Nanobody variants against a Streptomyces helix-turn-helix protein

The target was a helix-turn-helix domain-containing protein from Streptomyces.

Target sequence: MNRAPQAPSTDTPLITTELAADEAGVTTATIRKWVQRGHLRSAGTQGRRRLFRLEDVFAAERTAYRARRHDR

Starting nanobody, numbered sequentially along the chain: QLQLVESGGGLVQAGGSMRLSCAASRNISDYSVGWHRQAPGKQRELVAKIYRGFTRYADSVKGRFTISRDNTKNTVYLQMNSLKVEDTAVYYCAATDLDGARRYWGQGTQVTVSS

In silico complex, binder last:
């Protein structure tokens, strides 16, 4: 009997904080800040490490920008 | 095994427009594809990224540059409007396979903006 090593329900790859930062052109500190402030939510984990969808990372910038303008 | 070939660069006057193309040797519809640039004496920087329908731009180019893709041609474009002398750089196409965290680069195309 083979147990699937990961959930089979989605084709969307999950990526590390480092790859997310690199693809979005921001620092890993920025990614962590977006998570802390609720602009970005992880889509999974690998051990203690949070994993993300790239589309959520791109959307987080827009959410963070709006929050800064609103909270000025 | 993925090859990327940039084209469309050249000399353009400030205030002008130019479109860069990045042709891939195979389907890249599930890749994160983007443009980076490197000016003399500077580090390479991200300019624009497209992944599926989602886009991301450097602050310095927002409102002036537009990234787009045509999956039927395995090609990604960068439309550059209102060009400035500081946009002068070698522009590189990059495509990232998110599953393997593997990135492929083109050879680059020179963009020169004259005043």
């Amino acid at each position: 009997m083979n147990r699937a090593p990961q959930a089979p329900s989605t084709d969307t790859p999950l990526i590390t904080t480092e790859l997310a930062a690199d693809e979005a052109g921001v620092t890993t500190a920025t990614i962590r800040k977006w998570v802390q402030r609720g602009h970005l939510r992880s889509a999974g984990t690998q051990g203690r490490r949070r994993l993300f969808r790239l589309e959520d990372v791109f959307a987080a910038e827009r959410t963070a920008y709006r929050a800064r303008r609103h909270d000025r | 095994q993925l090859q990327l070939v940039e084209s469309g660069g050249g000399l353009v006057q400030a205030g002008g427009s130019m479109r860069l193309s990045c042709a891939a040797s195979r389907n890249i519809s599930d890749y994160s594809v983007g443009w980076h640039r490197q000016a003399p004496g500077k580090q390479r920087e991200l300019v624009a990224k497209i992944y599926r329908g989602f886009t991301r731009y450097a602050d310095s180019v927002k409102g002036r540059f537009t990234i787009s893709r045509d999956n039927t041609k395995n090609t990604v474009y960068l439309q550059m409007n209102s060009l400035k002398v500081e946009d002068t750089a070698v522009y590189y196409c990059a495509a990232t396979d998110l599953d393997g965290a593997r990135r492929y680069w083109g050879q680059g195309t020179q963009v020169t903006v004259s005043s």

All structures and changes in binding were computed, and none was measured.

The first candidate changed Asp99 to Ser in the binder's CDR3, and this variant was predicted to gain affinity. Aspartate had rested against Pro13 in a target loop, whereas serine only grazed it. No new contact explained the gain, although shedding a negative charge may have helped near a site rich in acidic residues. The Ser99 design became the reference, the best so far and the basis for further mutations and comparisons.

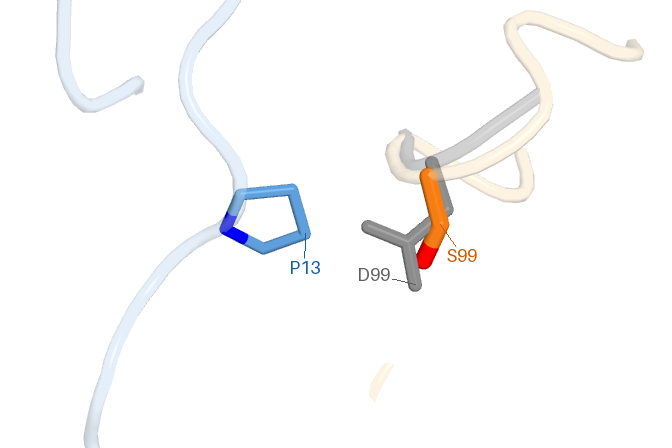
Asp99 to Ser beside target Pro13, with the old side chain in gray, the new one in orange and the target in blue. Dashes in these pictures mark polar contacts in a single prediction; a bond that most other predictions lack is treated as absent in the text.

With Arg52 to Ala in CDR2, the binder's hold on the target was expected to loosen. Arginine had formed hydrogen bonds with target Thr12 and the backbone of Asp11. Alanine has no polar group on its side chain and made no lasting contact, so the loss probably came from giving up those bonds with nothing in return. Arg52 stayed.

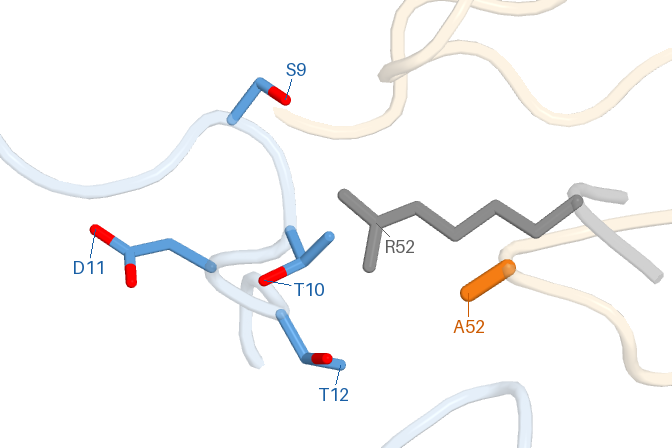
Arg52 to Ala, with target residues Ser9 through Thr12.

For Tyr51 to Ile, also in CDR2, predicted binding suffered greatly. Tyrosine had lain against Leu54 on a target helix, and with isoleucine the binder could not be placed reliably. Since both side chains can make nonpolar contacts, the reach or flat shape of the ring seemed to matter beyond hydrophobicity alone. The mutation was dropped.

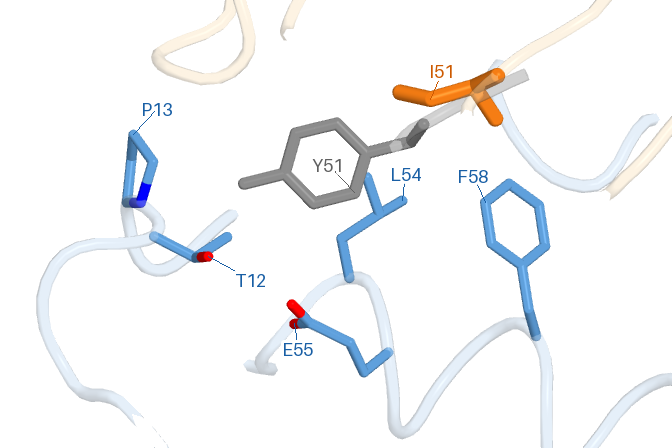
Tyr51 to Ile, with target Pro13, Leu54, Glu55 and Phe58.

Leu98 to Lys in CDR3 was a large loss for computed binding. Leucine had fitted against a nonpolar patch formed by target Pro13, Ile15 and Leu54, while the lysine variant yielded no trustworthy complex. Lysine probably matched that patch poorly, since it lacks leucine's branched shape and carries a charge that is costly to remove from water. The reference kept Leu98.

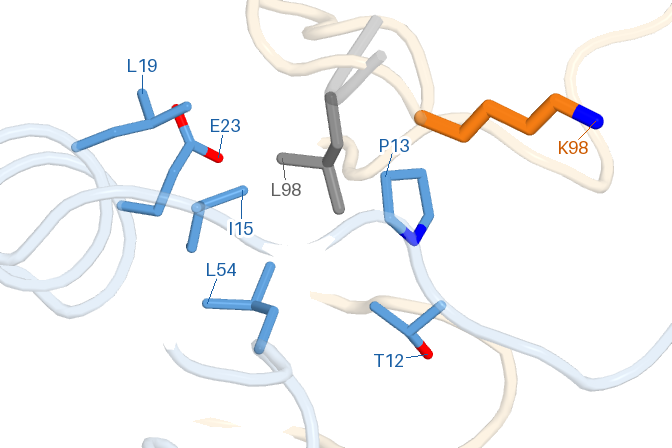
Leu98 to Lys, laid onto the reference's pose, with target Pro13, Ile15, Leu19, Glu23 and Leu54.

The variant combining Gly100 to Leu and Arg103 to Thr, both in CDR3, gained predicted affinity. Position 100 had no persistent contact with the target before or after. Arg103 had formed salt bridges with target Asp22 and Glu23, and threonine merely brushed Glu23. Exposed salt bridges often contribute little, but the contacts did not explain the improvement, and neither mutation could be credited alone. Both joined Ser99 in the new reference.

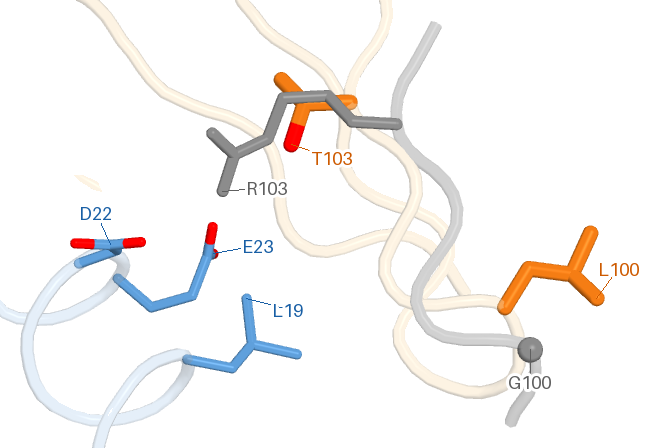
Gly100 to Leu and Arg103 to Thr, with target Leu19, Asp22 and Glu23.

When Tyr51 to Arg was introduced in CDR2, the binder's modelled hold loosened sharply. The reference had its tyrosine against target Leu54, but no dependable bound arrangement emerged with arginine. A positive charge might seem suited to an acidic target, yet a flexible, charged chain was apparently no substitute for a ring on this leucine. Tyr51 was retained.

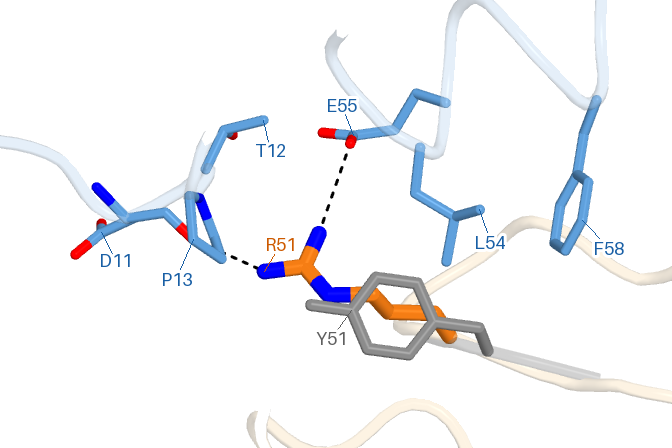
Tyr51 to Arg, with target Asp11, Leu54, Glu55 and Phe58.

In the case of Phe54 to Tyr in CDR2 together with Leu98 to Phe in CDR3, predicted binding suffered badly. The binder's Phe54 had touched target Glu55, and Leu98 had sat among target Pro13, Ile15, Glu23 and Leu54. The candidate's position on the target was too uncertain to assign new contacts. Both mutations added bulk, so crowding was plausible at either site. Neither was kept.

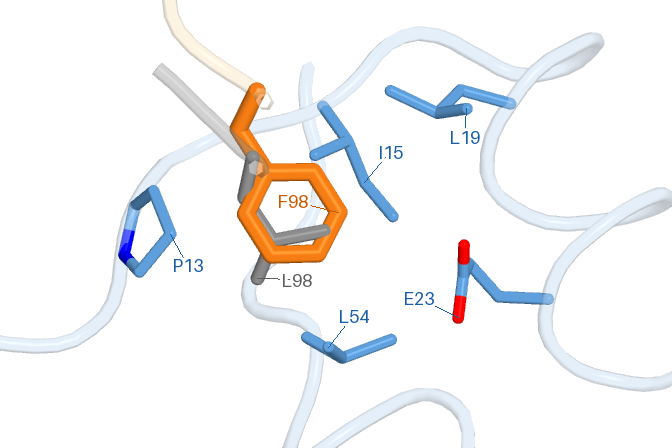
Leu98 to Phe, with target Pro13, Ile15, Glu23 and Leu54.

Thr96 to Leu in CDR3 was a heavy loss for modelled binding. Threonine had both touched target Glu23 and hydrogen-bonded to it. Leucine still touched Glu23 and reached target Leu19, but could not supply the bond. Elsewhere, the binder's framework Leu46 left target Ala24 and Gly25, and its Arg56 lost packing against target Glu61, although its Arg52 gained a salt bridge to target Glu55. The larger side chain seemed to have shifted the binder, and it was discarded.

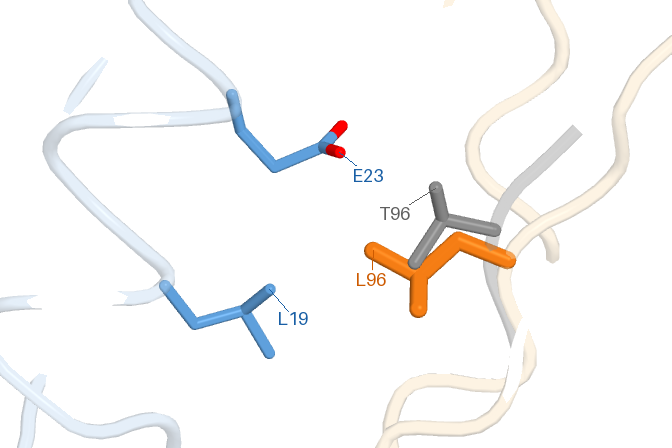
Thr96 to Leu, with target Leu19 and Glu23.

The CDR3 variant carrying Leu98 to Trp and Ser99 to Tyr lost much of its predicted affinity. Leucine had occupied the patch around target Ile15, with serine just reaching target Pro13, and no credible complex was found after the change. Two large rings may have been more than this surface could accommodate, though their separate effects were unknown. The reference stood.

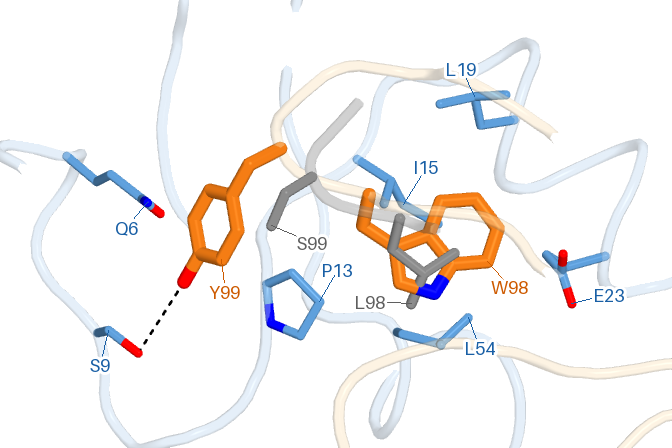
Leu98 to Trp and Ser99 to Tyr, with target Gln6, Ser9, Pro13, Ile15 and Leu54.

With Thr96 to Arg present in CDR3, the binder's hold was predicted to weaken greatly. Arginine replaced threonine's hydrogen bond to target Glu23 with salt bridges to Asp22 and Glu23, and it leaned on Leu19 as well as Glu23. However, the binder's Leu46 again parted from target Ala24 and Gly25. That leucine and arginine both had this effect suggested a limit on size at position 96, which complementary charge did not overcome. Thr96 stayed.

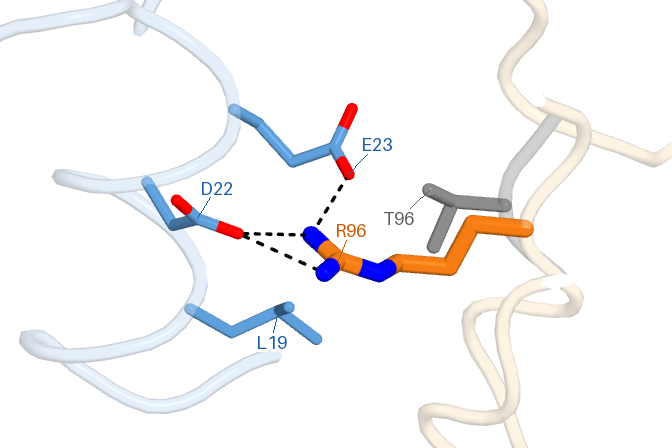
Thr96 to Arg, with target Leu19, Asp22 and Glu23.

As for Leu98 to Tyr in CDR3, computed binding deteriorated severely. Leucine's contacts with target Pro13, Ile15, Glu23 and Leu54 gave way to a complex with no well-defined geometry, and the mutation was rejected. Here a ring at position 98 was enough to do the damage alone. Together with the lysine result, this pointed to a patch that suited a nonpolar side chain of moderate size.

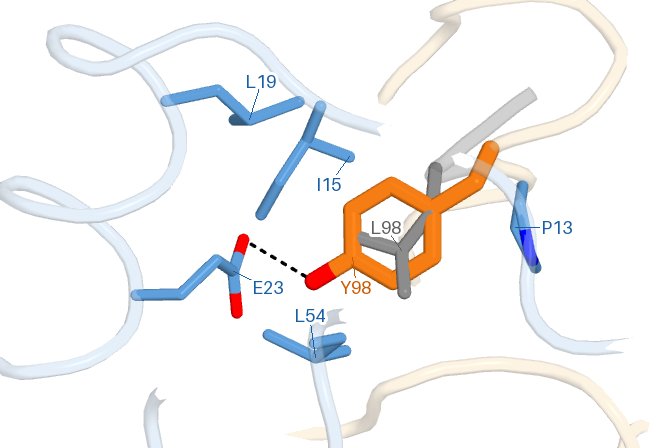
Leu98 to Tyr, with target Pro13, Ile15, Glu23 and Leu54.

Ser32 to Asn in CDR1, paired with Tyr57 to Glu in CDR2, was a large loss for predicted binding. Asparagine preserved serine's hydrogen bond to target Glu23, added another to its backbone and touched target Leu54. Glutamate lost the tyrosine's faint contact with target Glu61. The binder's Tyr51 and Arg52 gained contacts with target Glu55, and its Phe54 with target Ala59, while its Leu46 lost packing against target Ala24 and Gly25, and its Lys49 against Glu23. Either displacement by asparagine or repulsion of the new glutamate could have outweighed the added contacts. Both mutations were set aside.

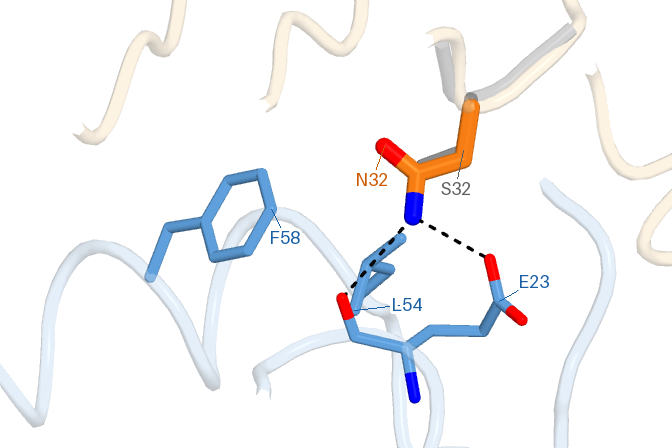
Ser32 to Asn, with target Glu23, Leu54 and Phe58.

The Phe54 to Thr variant in CDR2 gained greatly in predicted affinity. In the reference, phenylalanine had rested only on target Glu55, whereas threonine met both Glu55 and Phe58. The binder's Tyr51 also reached Glu55, while its Lys49 lost packing against target Glu23 but kept their salt bridge. The smaller side chain probably let CDR2 settle more closely against the helix. This candidate became the reference.

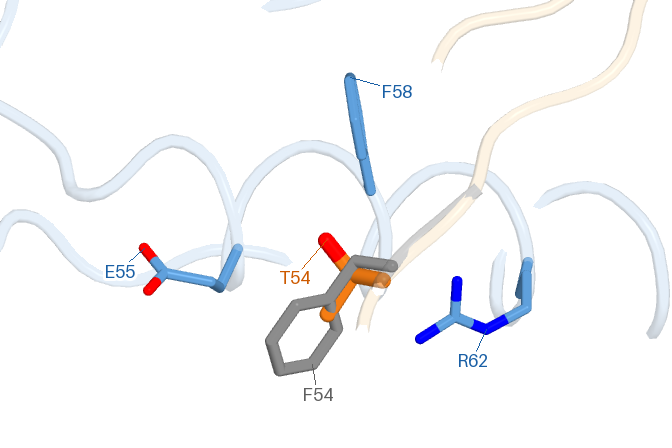
Phe54 to Thr, with target Glu55, Phe58 and Arg62.

With Thr55 to Phe at the next CDR2 position, the binder's modelled hold remained about the same. Both residues hydrogen-bonded to target Arg62 through their own backbone, which probably explained why such different side chains were interchangeable. The reference kept Thr55.

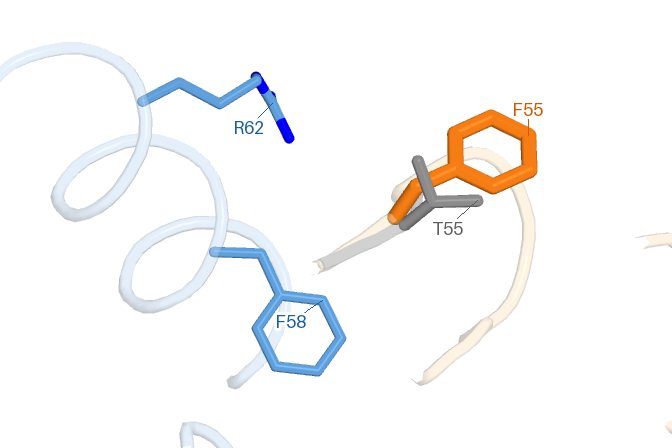
Thr55 to Phe, with target Phe58 and Arg62.

For Arg52 to Thr in CDR2, predicted binding was essentially unaffected. Arginine's hydrogen bonds to target Thr12 and the Asp11 backbone were exchanged for a bond from threonine to target Glu55. Unlike alanine earlier, threonine found another polar partner, which may have made up the difference. With no clear gain, it was not adopted.

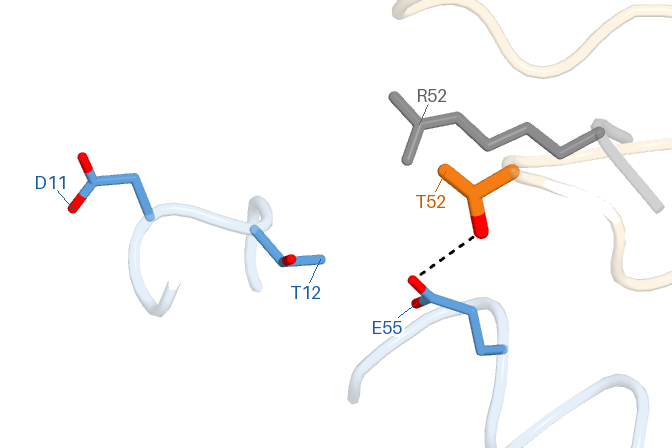
Arg52 to Thr, with target Asp11, Thr12 and Glu55.

Arg52 to Asn was approximately binding-neutral in the prediction. Asparagine also gave up the target loop for Glu55, hydrogen-bonding to it and lying against it. This supported the idea that position 52 needed a polar contact more than a positive charge, although alanine had been tested in an earlier reference that still carried Phe54. Arg52 remained.

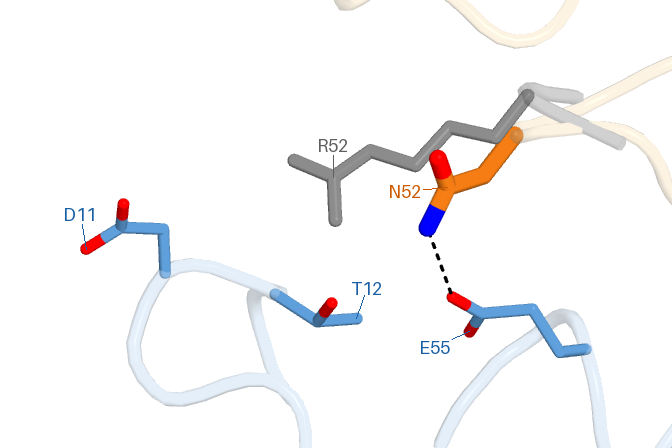
Arg52 to Asn, with target Asp11, Thr12 and Glu55.

The variant with Tyr51 to Asn in CDR2 and Thr96 to Leu in CDR3 lost a great deal of computed affinity. It removed both the ring that covered target Leu54 and Glu55 and the hydroxyl that bonded to target Glu23, and no reliable binding mode remained. Because Thr96 to Leu had already been very damaging alone, the result said little about asparagine itself. The reference was unchanged.

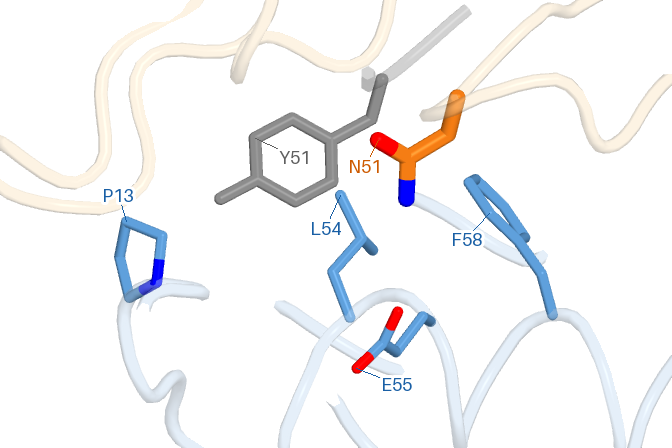
Tyr51 to Asn, with target Pro13, Leu54, Glu55 and Phe58.

With Arg56 to Met in CDR2, the binder's grip was expected to stay much as it was. Methionine preserved arginine's packing against target Ala24, Phe58 and Glu61, but lost the salt bridge to Glu61 and the hydrogen bond to the Ala24 backbone. The binder's Lys49 regained its packing against target Glu23. The long body of the side chain therefore seemed to matter more than its charged tip. The mutation was not carried forward.

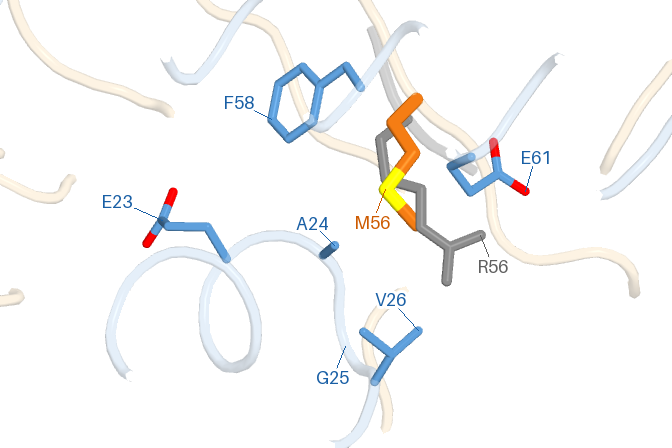
Arg56 to Met, with target Ala24, Phe58 and Glu61.

The best design overall carried Phe54 to Thr, Asp99 to Ser, Gly100 to Leu and Arg103 to Thr. It was predicted to bind far better than the starting nanobody, and its interface was modelled with confidence.

Final sequence: QLQLVESGGGLVQAGGSMRLSCAASRNISDYSVGWHRQAPGKQRELVAKIYRGTTRYADSVKGRFTISRDNTKNTVYLQMNSLKVEDTAVYYCAATDLSLARTYWGQGTQVTVSS

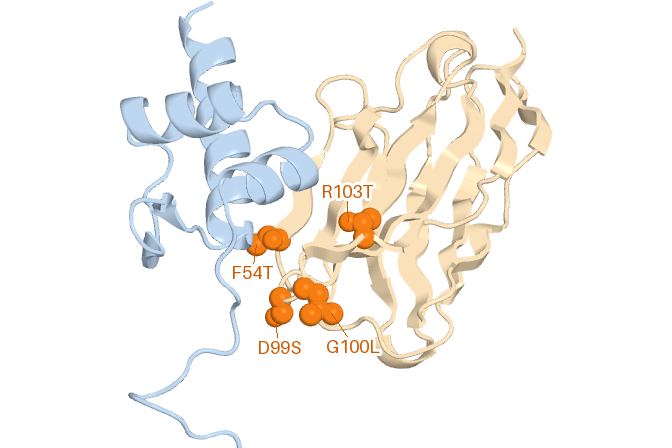
The whole final complex, with the target in pale blue, the binder in pale orange and the side chains that differ from the start as orange spheres.

Against this target, the predictions favored a binder built around Tyr51, Thr96 and Leu98. These supplied an aromatic ring against target Leu54 and Glu55, a small hydrogen-bond donor for target Glu23, and a medium-sized aliphatic side chain for the patch of target Pro13, Ile15 and Leu54. At binder position 54, compact threonine was strongly preferred to phenylalanine beside target Glu55 and Phe58. The binder's Ser32 and Lys49 gave Glu23 further polar partners, and its framework contributed Leu46 against target Ala24 and Gly25, and Asp59 and Lys62 around target Glu61, Tyr65 and Arg68, though none of these was tested alone.

The predictions allowed more freedom elsewhere in the binder, accepting several hydrogen-bonding side chains at position 52, threonine or phenylalanine at 55, and a long side chain with or without charge at 56. They favored serine over aspartate at 99, and Leu100 with Thr103 as a pair. They argued against removing the ring at 51, enlarging the residue at 96, or placing a charge or a ring at 98, and they did not reward extra salt bridges that came at the expense of existing packing.